The target is the N,N'-diacetylchitobiose-specific phosphotransferase enzyme IIA component from Gammaproteobacteria.

Target sequence: MELEEQVMGIIINAGQSRSLCYEALSCAKEGDFDAADAKMKEATHFSREAHLVQTQLIEADEGEGKTKMTLVRFTPRTI

Starting antibody Fv, numbered sequentially along each chain: VH: EVKLQESGPSLVKPSQTLSLTCSVTGDFFADVNWSWIRQFPGNRLEYMGFVLDTGETKYNPSLKSRISITRDTSKNQYYLDLNSVTTEDTAVYYCANLLMDYWGQGTTVTVSS VL: DIELTQSPATLSVTPGNSVSISCRASQSILSSSEYEYLFWYQQKSHESPRLLIKYVKTLESGIPSRFSGSGSGTDFTLSINSVETEDLAVYFCQQFKHYHLTFGGGTKLEIK

This is the structural model for those sequences.
């Protein structure tokens, strides 16, 4: 249960960070740079949340065995 | 600007499968996580589930045996299939992004003989 | 699942007055991050819901400043200062803790 939630957490937070980056780009294309900056700050938050969960999984994996393929699949993507 | 549009039948018979499509157009439409939500008569909203850009899904436990959410990124389309419908599945169906700051217009589906 | 209970179910107000809508969670939605994933939506008749407030108190772009949010843990409030006739709508809270999304039952705001 905790592993499945942690894995889902990485996917959701990384995906949300990516979506917010796209929203920020859309705002910038329309000339709304304040909205773009706000969206990028929000994206940074989700990227940090994904990294935090990933770090927790790496620490747990070192103590209990391998979940390495799962971590590789869910590493956050950035623009 | 991003636009979402639901499409599908407005009338479905009991025991059949309800199939809906969400079409996404606008400035960005790739690598976005999508949700389905429905609204019953009387205004109650129910979150149905999501599909991530990776293809992973998570469903409302009350629906998990009947629901399937899939995507076709080449068409920017996302699909809802709800099996074995009853009159209690009569609702307005919405697609939205994961945090629901973009919503479609909604499509009314009536389940009736 | 985290259940959200909104109160009141219906609220009548004279324009210019202020109102508050309560959303109570069955479990704390406070996380270790600085963000609590509690959101407020407005739905006018024959329209899709519209995001008003994200993360308890952050006003969405384009939303009038008379709307505000507050609270933490299990108790959250949407406030509308100096209600206008265009605020006639149903208001929903929504939470996103542990990737289980649930909505409150809604509060209908009526204008006297």
């Amino acid at each position: 249960m905790e592993l499945e939630e942690q894995v889902m957490g990485i996917i959701i937070n990384a995906g949300q960070s990516r979506s917010l980056c796209y929203e920020a780009l859309s705002c910038a294309k329309e000339g709304d740079f304040d909205a773009a900056d706000a969206k990028m700050k929000e994206a940074t938050h989700f990227s940090r949340e994904a990294h935090l969960v990933q770090t927790q999984l790496i620490e747990a994996d070192e103590g209990e065995g391998k979940t390495k393929m799962t971590l590789v699949r869910f590493t956050p993507r950035t623009i | 600007e991003v636009k979402l549009q639901e499409s599908g039948p407005s009338l479905v018979k009991p025991s059949q499968t309800l199939s809906l499509t969400c079409s996404v157009t606008g400035d960005f439409f790739a690598d976005v996580n999508w949700s389905w939500i429905r609204q019953f008569p009387g205004n109650r909203l129910e979150y149905m589930g999501f599909v991530l850009d990776t293809g992973e899904t998570k469903y409302n436990p009350s629906l998990k045996s009947r629901i399937s959410i899939t995507r076709d990124t080449s068409k920017n389309q996302y699909y809802l299939d709800l099996n074995s419908v009853t009159t209690e599945d009569t609702a307005v169906y919405y697609c939205a992004n994961l945090l629901m700051d973009y919503w479609g217009q909604g499509t009314t589906v009536t389940v009736s003989s | 699942d985290i259940e959200l209970t909104q109160s009141p179910a219906t609220l009548s107000v004279t324009p210019g007055n202020s109102v508050s809508i309560s959303c109570r969670a069955s479990q704390s939605i406070l996380s270790s991050s600085e963000y609590e994933y509690l959101f407020w939506y407005q739905q006018k008749s024959h329209e899709s819901p519209r995001l008003l407030i994200k993360y308890v108190k952050t006003l969405e772009s384009g939303i009038p400043s008379r709307f505000s949010g507050s609270g933490s843990g299990t108790d959250f409030t949407l406030s509308i200062n100096s209600v206008e006739t265009e605020d006639l709508a149903v208001y929903f809270c929504q939470q996103f803790k542990h990737y289980h999304l649930t909505f409150g039952g809604g509060t209908k705001l009526e204008i006297k």

All structures and binding outcomes here are computed predictions, not measurements.

## Step 1: VH 32 and 50, VL 55

VH Val32→Ile + VH Phe50→Tyr + VL Tyr55→Leu has a strongly negative predicted effect. In the starting design, which is the first template, VH Val32 grazes target Ser19 and VH Phe50 rests on target Met8 and Ile12. VL Tyr55 lies against target Glu42 and Phe46 and hydrogen-bonds to the glutamate. Leucine cannot make that bond, and Tyr50 brings a hydroxyl to a nonpolar patch. Either could hurt, but the variant cannot be placed reliably.

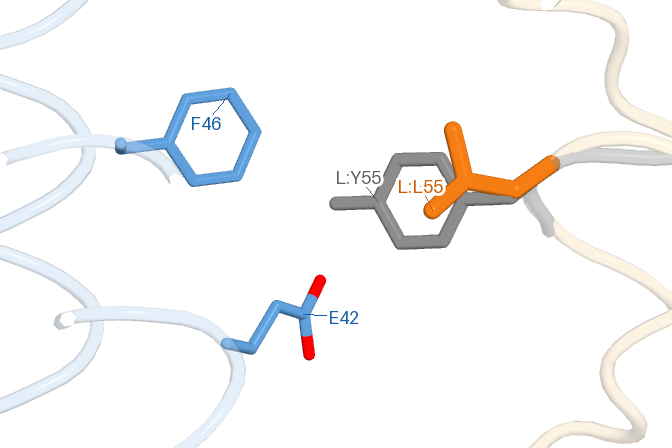
VL Tyr55→Leu, overlaid on the template pose near target Glu42 and Phe46, with the old side chain gray, the new one orange and target residues blue. Throughout, dashed lines are the polar contacts of just the one model drawn; the text counts only contacts that most of the models share.

## Step 2: VH 27 and 52, VL 35

For VH Asp27→Thr + VH Leu52→Arg + VL Tyr35→Gln, the predicted effect is strongly negative. The original residues supply, respectively, a hydrogen bond to target Ser26, hydrophobic contact with target Ile11 and Ile12, and a ring against target His45. A charged arginine seems ill suited to the isoleucines, though no dependable pose is available to check this.

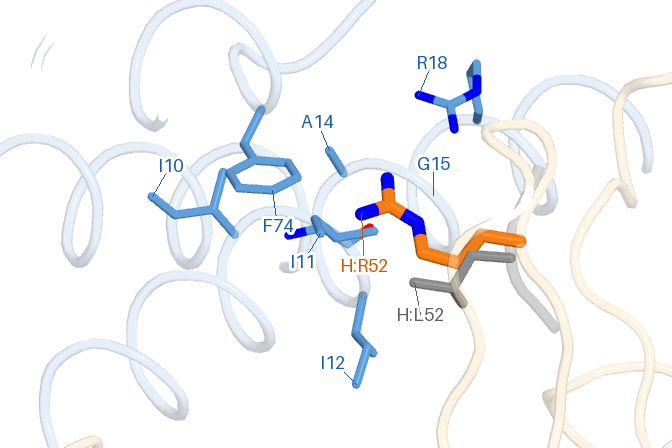
VH Leu52→Arg, overlaid on the template pose near target Ile11, Ile12 and Arg18.

## Step 3: VH 53, VL 37 and 99

The combination VH Asp53→Trp + VL Tyr37→Asn + VL Tyr99→Leu is predicted to have a negative effect. It removes the charge that pairs with target Arg18, the tyrosine that hydrogen-bonds to target His45 beside Phe46, and the ring covering target Gly9 and Ile12. The variant's position is uncertain, so these losses cannot be weighed.

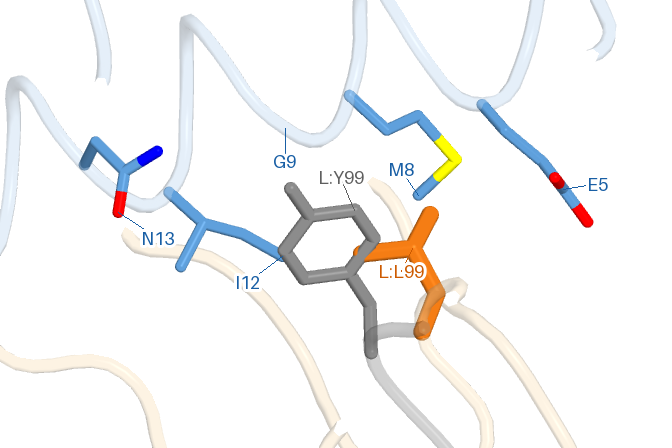
VL Tyr99→Leu with target Gly9, Ile12 and Asn13.

## Step 4: VH 32 and 33, VL 100

VH Val32→Gly + VH Asn33→Asp + VL His100→Pro gives a strongly negative prediction. VH Val32 only brushes target Ser19, VH Asn33 lightly meets target Ile12, Gly15 and Gln16, and VL His100 has no lasting contact. Such sparse contacts explain little, and no clear pose emerges. Glycine and proline may disturb the loops, or aspartate may bury an unpaired charge.

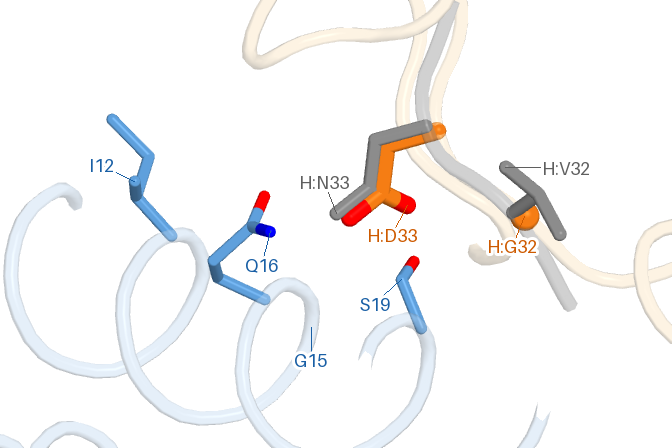
VH Asn33→Asp and VH Val32→Gly, overlaid on the template pose near target Gly15, Gln16 and Ser19.

## Step 5: VH 98 and 99, VL 37

With VH Leu98→Ile + VH Leu99→Tyr + VL Tyr37→Ser, the predicted effect is negative. In CDR-H3, Leu98 skims target Ile12 and Gln16, while Leu99 sits against target Gln16 and Phe46. Reshaping this pair may spoil the fit, and serine probably cannot reach target His45 as VL Tyr37 does. The new contacts remain unresolved.

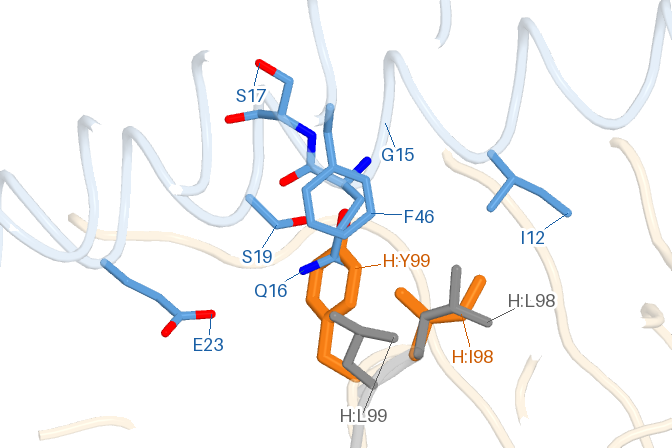
VH Leu99→Tyr and VH Leu98→Ile, overlaid on the template pose near target Ile12, Gln16 and Phe46.

## Step 6: VL 35

VL Tyr35→Trp has a positive predicted effect. In CDR-L1, the tyrosine lies against target His45, whereas tryptophan spans both His45 and Glu42. The broader indole probably covers more of this helix face, enough to outweigh the loss of contact between VH Tyr102 and target Glu23. This variant becomes the template.

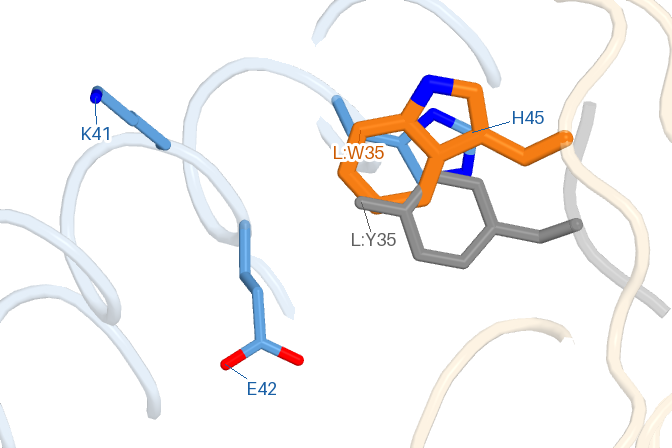
VL Tyr35→Trp with target Lys41, Glu42 and His45.

## Step 7: VH 31 and 33, VL 35

The predicted effect of VH Asp31→Glu + VH Asn33→Asp + VL Trp35→Tyr is strongly negative. In the template, VH Asp31 touches target Tyr22, and VH Asn33 hydrogen-bonds to target Gln16 and the Gly15 backbone. Aspartate lacks the amide's hydrogen-bond donor, and the reversion at VL 35 gives up the broader ring. Both are plausible costs, but the variant has no trustworthy pose.

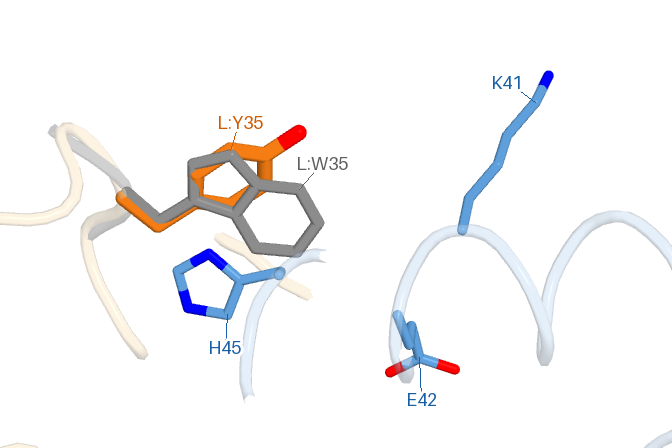
VL Trp35→Tyr, overlaid on the template pose near target Glu42 and His45.

## Step 8: VL 31, 35 and 37

VL Ser31→Tyr + VL Trp35→Ser + VL Tyr37→Lys is negative in the prediction. Tyr31 gives up serine's hydrogen bond to target Glu49 and only grazes Glu49 and Val53. Ser35 leaves the target, and Lys37 trades close contact with target His45 and Phe46 for a light touch on His45 and Glu49.

VH Asp31 gains a salt bridge to target Arg18, and VL Glu34 gains a hydrogen bond to target His45 while approaching the like-charged Glu49. These additions apparently cannot replace the lost aromatic surface.

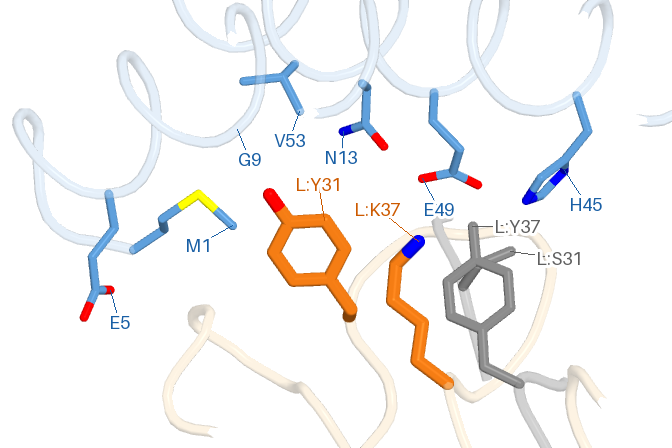
VL Tyr37→Lys and VL Ser31→Tyr with target His45, Glu49 and Val53.

## Step 9: VH 33

For VH Asn33→Phe, the predicted effect is neutral. The ring exchanges hydrogen bonds to target Gly15 and Gln16 for contact with Ile12, and the pose shifts. VH Met100 now meets target Leu20 and Glu23, and VH Tyr102 hydrogen-bonds to Glu23. VH Asp101 escapes that glutamate's like charge, but VH Leu99 loses target Phe46. Gains and losses seem to cancel, and the template stays.

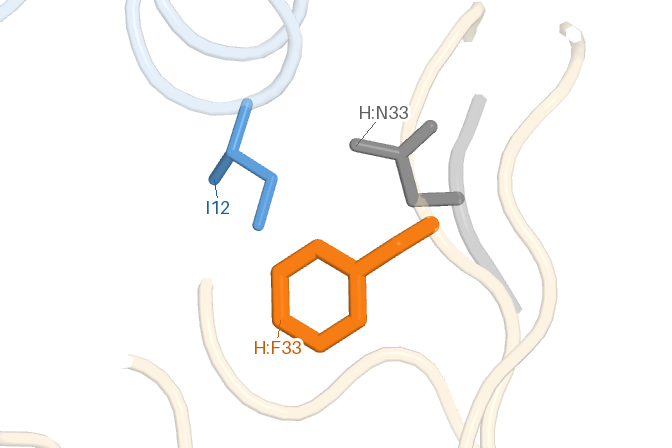
VH Asn33→Phe beside target Ile12, with the old binder overlaid on the new pose.

## Step 10: VH 33 and 101, VL 30

VH Asn33→Gln + VH Asp101→Ser + VL Leu30→Glu yields a positive predicted effect. The longer Gln33 replaces asparagine's hydrogen bonds with one to the target Ile11 backbone and lies over Gly15. Ser101 stays clear of the target, giving up a salt bridge to Lys39 but removing a negative charge near Glu23. VH Tyr102 now rests against and hydrogen-bonds to that glutamate, while VL Ser33 loses its bond to target Glu49.

VL 30 has no stable contact either way. Better reach and reduced repulsion may both help, though neither is isolated. All three mutations enter the template.

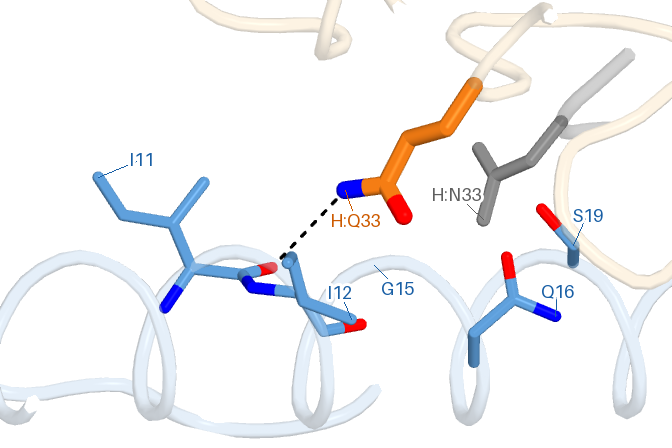
VH Asn33→Gln with target Ile11, Gly15 and Gln16.

## Step 11: VH 31 and 54, VL 100

The prediction for VH Asp31→Tyr + VH Thr54→His + VL His100→Phe is a positive effect. VH Asp31 makes a backbone hydrogen bond to target Arg18. Tyr31 instead makes one to target Ser19 and lays its ring against Arg18 and Tyr22, both good partners for an aromatic face.

VH His54 loses threonine's contact with target Ile11, which VH Glu56 now touches. VL 100 remains off the interface, although nearby VL Phe96 reaches target Ile12. The new ring at VH 31 is a plausible but unproven source of the gain. The whole set is carried forward.

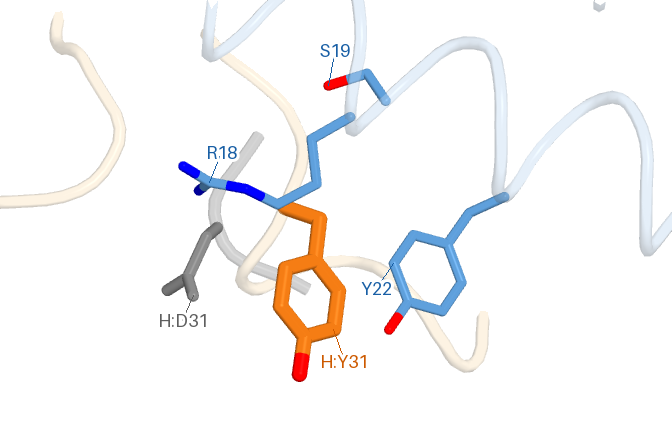
VH Asp31→Tyr with target Arg18, Ser19 and Tyr22.

## Step 12: VH 31 and 53, VL 99

VH Tyr31→Phe + VH Asp53→Gly + VL Tyr99→Arg has a strongly negative predicted effect. Phe31 keeps the ring contacts but loses the backbone bond to target Ser19, and Gly53 forfeits the salt bridge to target Arg18. VL Tyr99 covers target Glu5, Gly9 and Ile12 and hydrogen-bonds to Asn13, whereas arginine offers only a salt bridge to Glu5. VH Gln33 also moves its bond from the target Ile11 backbone to that of Ile12. The new ion pair appears to be poor compensation.

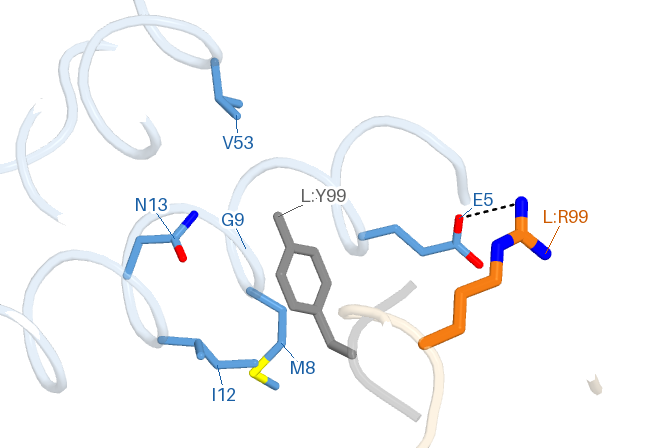
VL Tyr99→Arg with target Glu5, Gly9, Ile12 and Asn13.

## Step 13: VL 37, 98 and 99

For VL Tyr37→Phe + VL His98→Ser + VL Tyr99→Phe, the effect is predicted to be strongly negative. Phe37 keeps target Phe46 but loses His45, and Phe99 keeps target Gly9 and Ile12 but loses Glu5 and Asn13. Ser98 drops histidine's contact and hydrogen bond with target Glu5. VH Phe28 also leaves target Tyr22, and VH Gln33 loses its bond to target Ile11. Each mutation removes a hydrogen bond, suggesting that the rings' polar groups matter collectively.

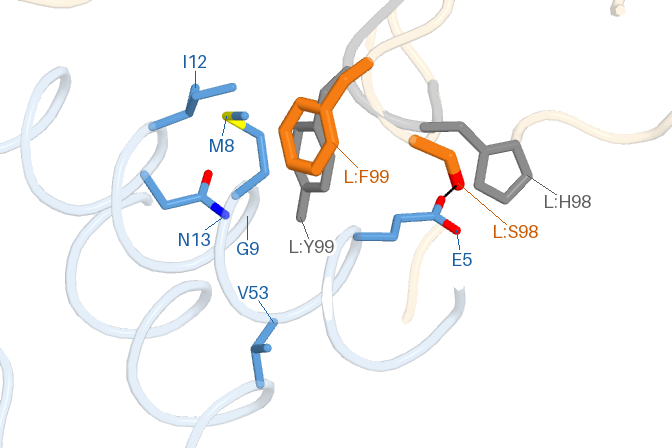
VL Tyr99→Phe and VL His98→Ser with target Glu5, Gly9, Ile12 and Asn13.

## Step 14: VH 98 and 102, VL 55

A strongly negative effect is predicted for VH Leu98→Gln + VH Tyr102→Ile + VL Tyr55→Gln. Gln98 stays against target Gln16 and adds hydrogen bonds to Ser19 and the Gly15 backbone. However, Ile102 loses target Glu23, and Gln55 keeps the bond to target Glu42 without tyrosine's broad contact with Glu42 and Phe46.

CDR-H1 rearranges as well. Phe29 and Ala30 engage target Arg18, Ser19 and Tyr22, while Phe28 leaves target Tyr22 and Glu23, and Gln33 loses its bond to target Ile11. The added hydrogen bonds seemingly do not make up for the lost rings.

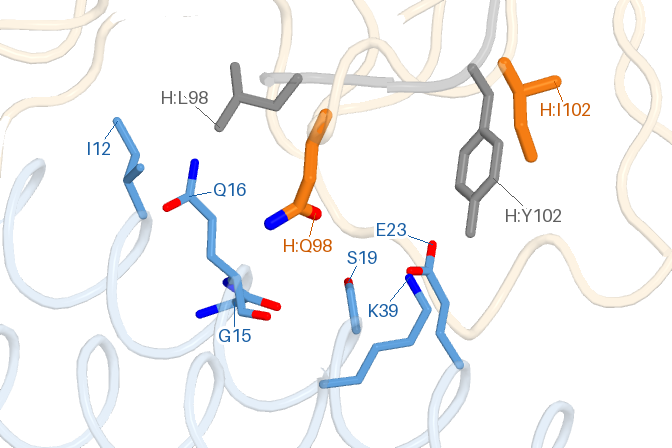
VH Leu98→Gln and VH Tyr102→Ile with target Gly15, Gln16, Ser19 and Glu23.

## Step 15: VH 31

Alone, VH Tyr31→Phe has a neutral predicted effect. The ring stays against target Arg18, although the Tyr22 contact and the backbone bond to Ser19 lapse. The hydroxyl thus appears dispensable, which points to the other mutations as the likelier problem in step 12. The template keeps tyrosine.

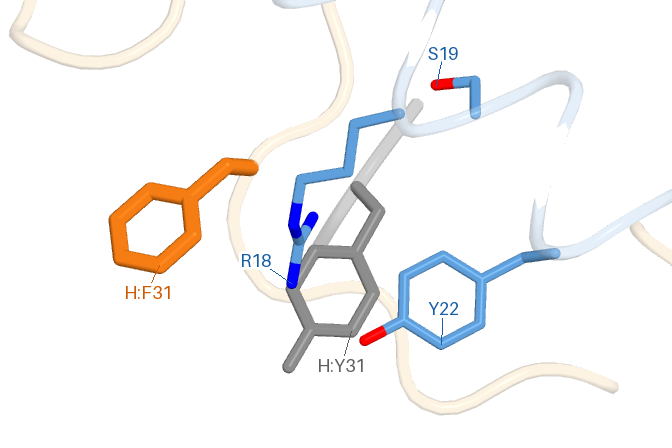
VH Tyr31→Phe with target Arg18, Ser19 and Tyr22.

## Step 16: VH 33, VL 35 and 99

VH Gln33→Asp + VL Trp35→Tyr + VL Tyr99→Phe comes out strongly negative in the prediction. The antibody adopts a different pose. Asp33 pairs with target Arg18 instead of bonding to the backbone at Ile11 and Gln16. Tyr35 loses target Glu42, hydrogen-bonds to His45 and touches Phe46. Phe99 abandons the site around target Gly9 for Glu4, Met8 and Phe74. These contacts belong to a less favored arrangement, so they are weak evidence for any one substitution.

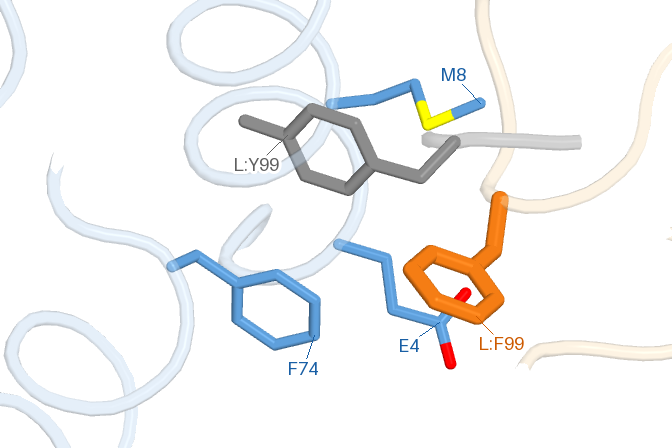
VL Tyr99→Phe near target Glu4, Met8 and Phe74, with the old binder overlaid on the new pose.

## Step 17: VL 33

The predicted effect of VL Ser33→Leu is neutral. Serine skims target His45 and Glu49, whereas leucine settles against Arg48, Glu49 and Leu52 and makes a backbone hydrogen bond to Glu49. VL Ser31 bonds to that glutamate too. Meanwhile, VH Phe28 loses target Glu23 and VH Leu99 loses target Phe46, so contact seems to be redistributed without net gain. The template is unchanged.

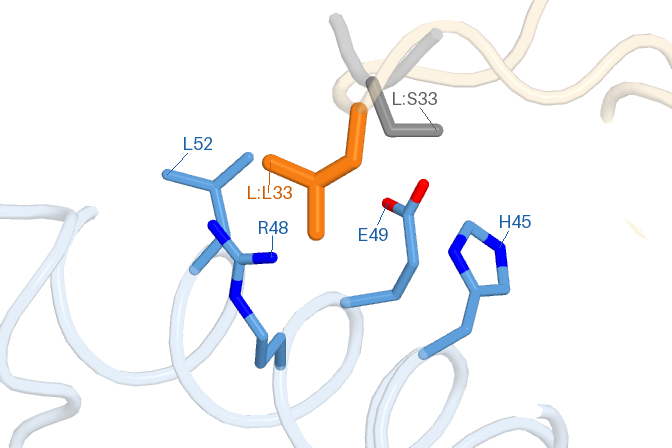
VL Ser33→Leu with target His45, Arg48, Glu49 and Leu52.

## Step 18: VL 99

VL Tyr99→Lys produces a strongly negative predicted effect. Lysine touches only target Glu5, losing the contacts with Gly9 and Ile12 and the hydrogen bond to Asn13. VH Gln33 again loses its bond to target Ile11. This single mutation isolates the importance of VL Tyr99. Glycine leaves a flat spot on the target helix, which a ring with a hydrogen-bonding tip probably fills better than a flexible charged chain.

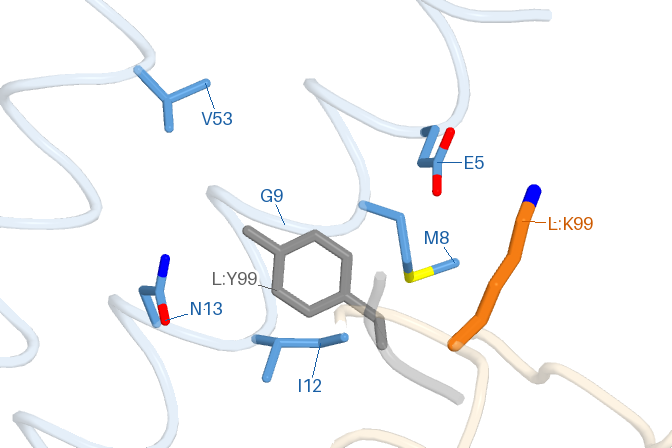
VL Tyr99→Lys with target Glu5, Gly9, Ile12 and Asn13.

## The resulting design

The best design is the template from step 11. It carries VH Asp31→Tyr + Asn33→Gln + Thr54→His + Asp101→Ser and VL Leu30→Glu + Tyr35→Trp + His100→Phe. It is predicted to be far better than the start, with moderate confidence in the modelled interface.

Final sequence: VH: EVKLQESGPSLVKPSQTLSLTCSVTGDFFAYVQWSWIRQFPGNRLEYMGFVLDHGETKYNPSLKSRISITRDTSKNQYYLDLNSVTTEDTAVYYCANLLMSYWGQGTTVTVSS VL: DIELTQSPATLSVTPGNSVSISCRASQSIESSSEWEYLFWYQQKSHESPRLLIKYVKTLESGIPSRFSGSGSGTDFTLSINSVETEDLAVYFCQQFKHYFLTFGGGTKLEIK

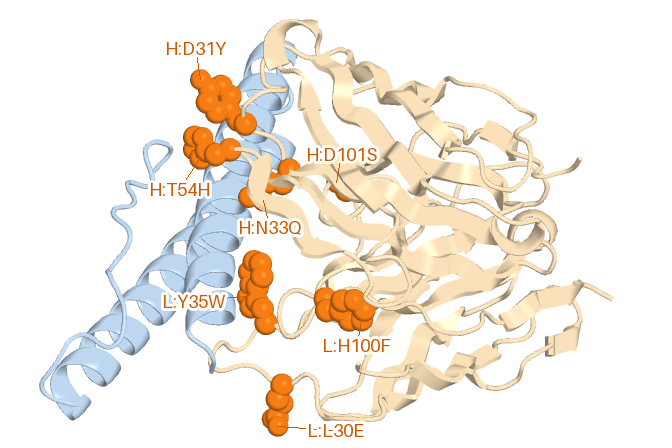
The final complex, with the target pale blue, the binder pale orange and side chains that differ from the start shown as orange spheres.

## What this target wants

The predictions favor aromatic side chains laid across the target's helices. Single mutations give the clearest support to VL Tyr99, over target Gly9 and Ile12 and bonded to Asn13, and to VL Trp35, across target Glu42 and His45. At VH 31, either tyrosine or phenylalanine suits target Arg18.

Evidence from combined mutations favors keeping rings that also hydrogen-bond: VL Tyr37 at target His45, VL Tyr55 at Glu42, VL His98 at Glu5 and VH Tyr102 at Glu23. It also supports nonpolar VH Phe50 and Leu52 around target Ile12, VH Leu98 and Leu99 at target Gln16, and acidic VH Asp53 opposite target Arg18. The preferred design has a neutral amide at VH 33 that reaches the target backbone, and no acid at VH 101 near target Glu23.

The predictions argue against trading interface rings for small or charged residues, especially a basic residue at VL 99, despite the nearby target Glu5. Aspartate at VH 33 appears only in disfavored combinations, and extra contact at the rim, as at VL 33, brings no predicted gain when other contacts slip.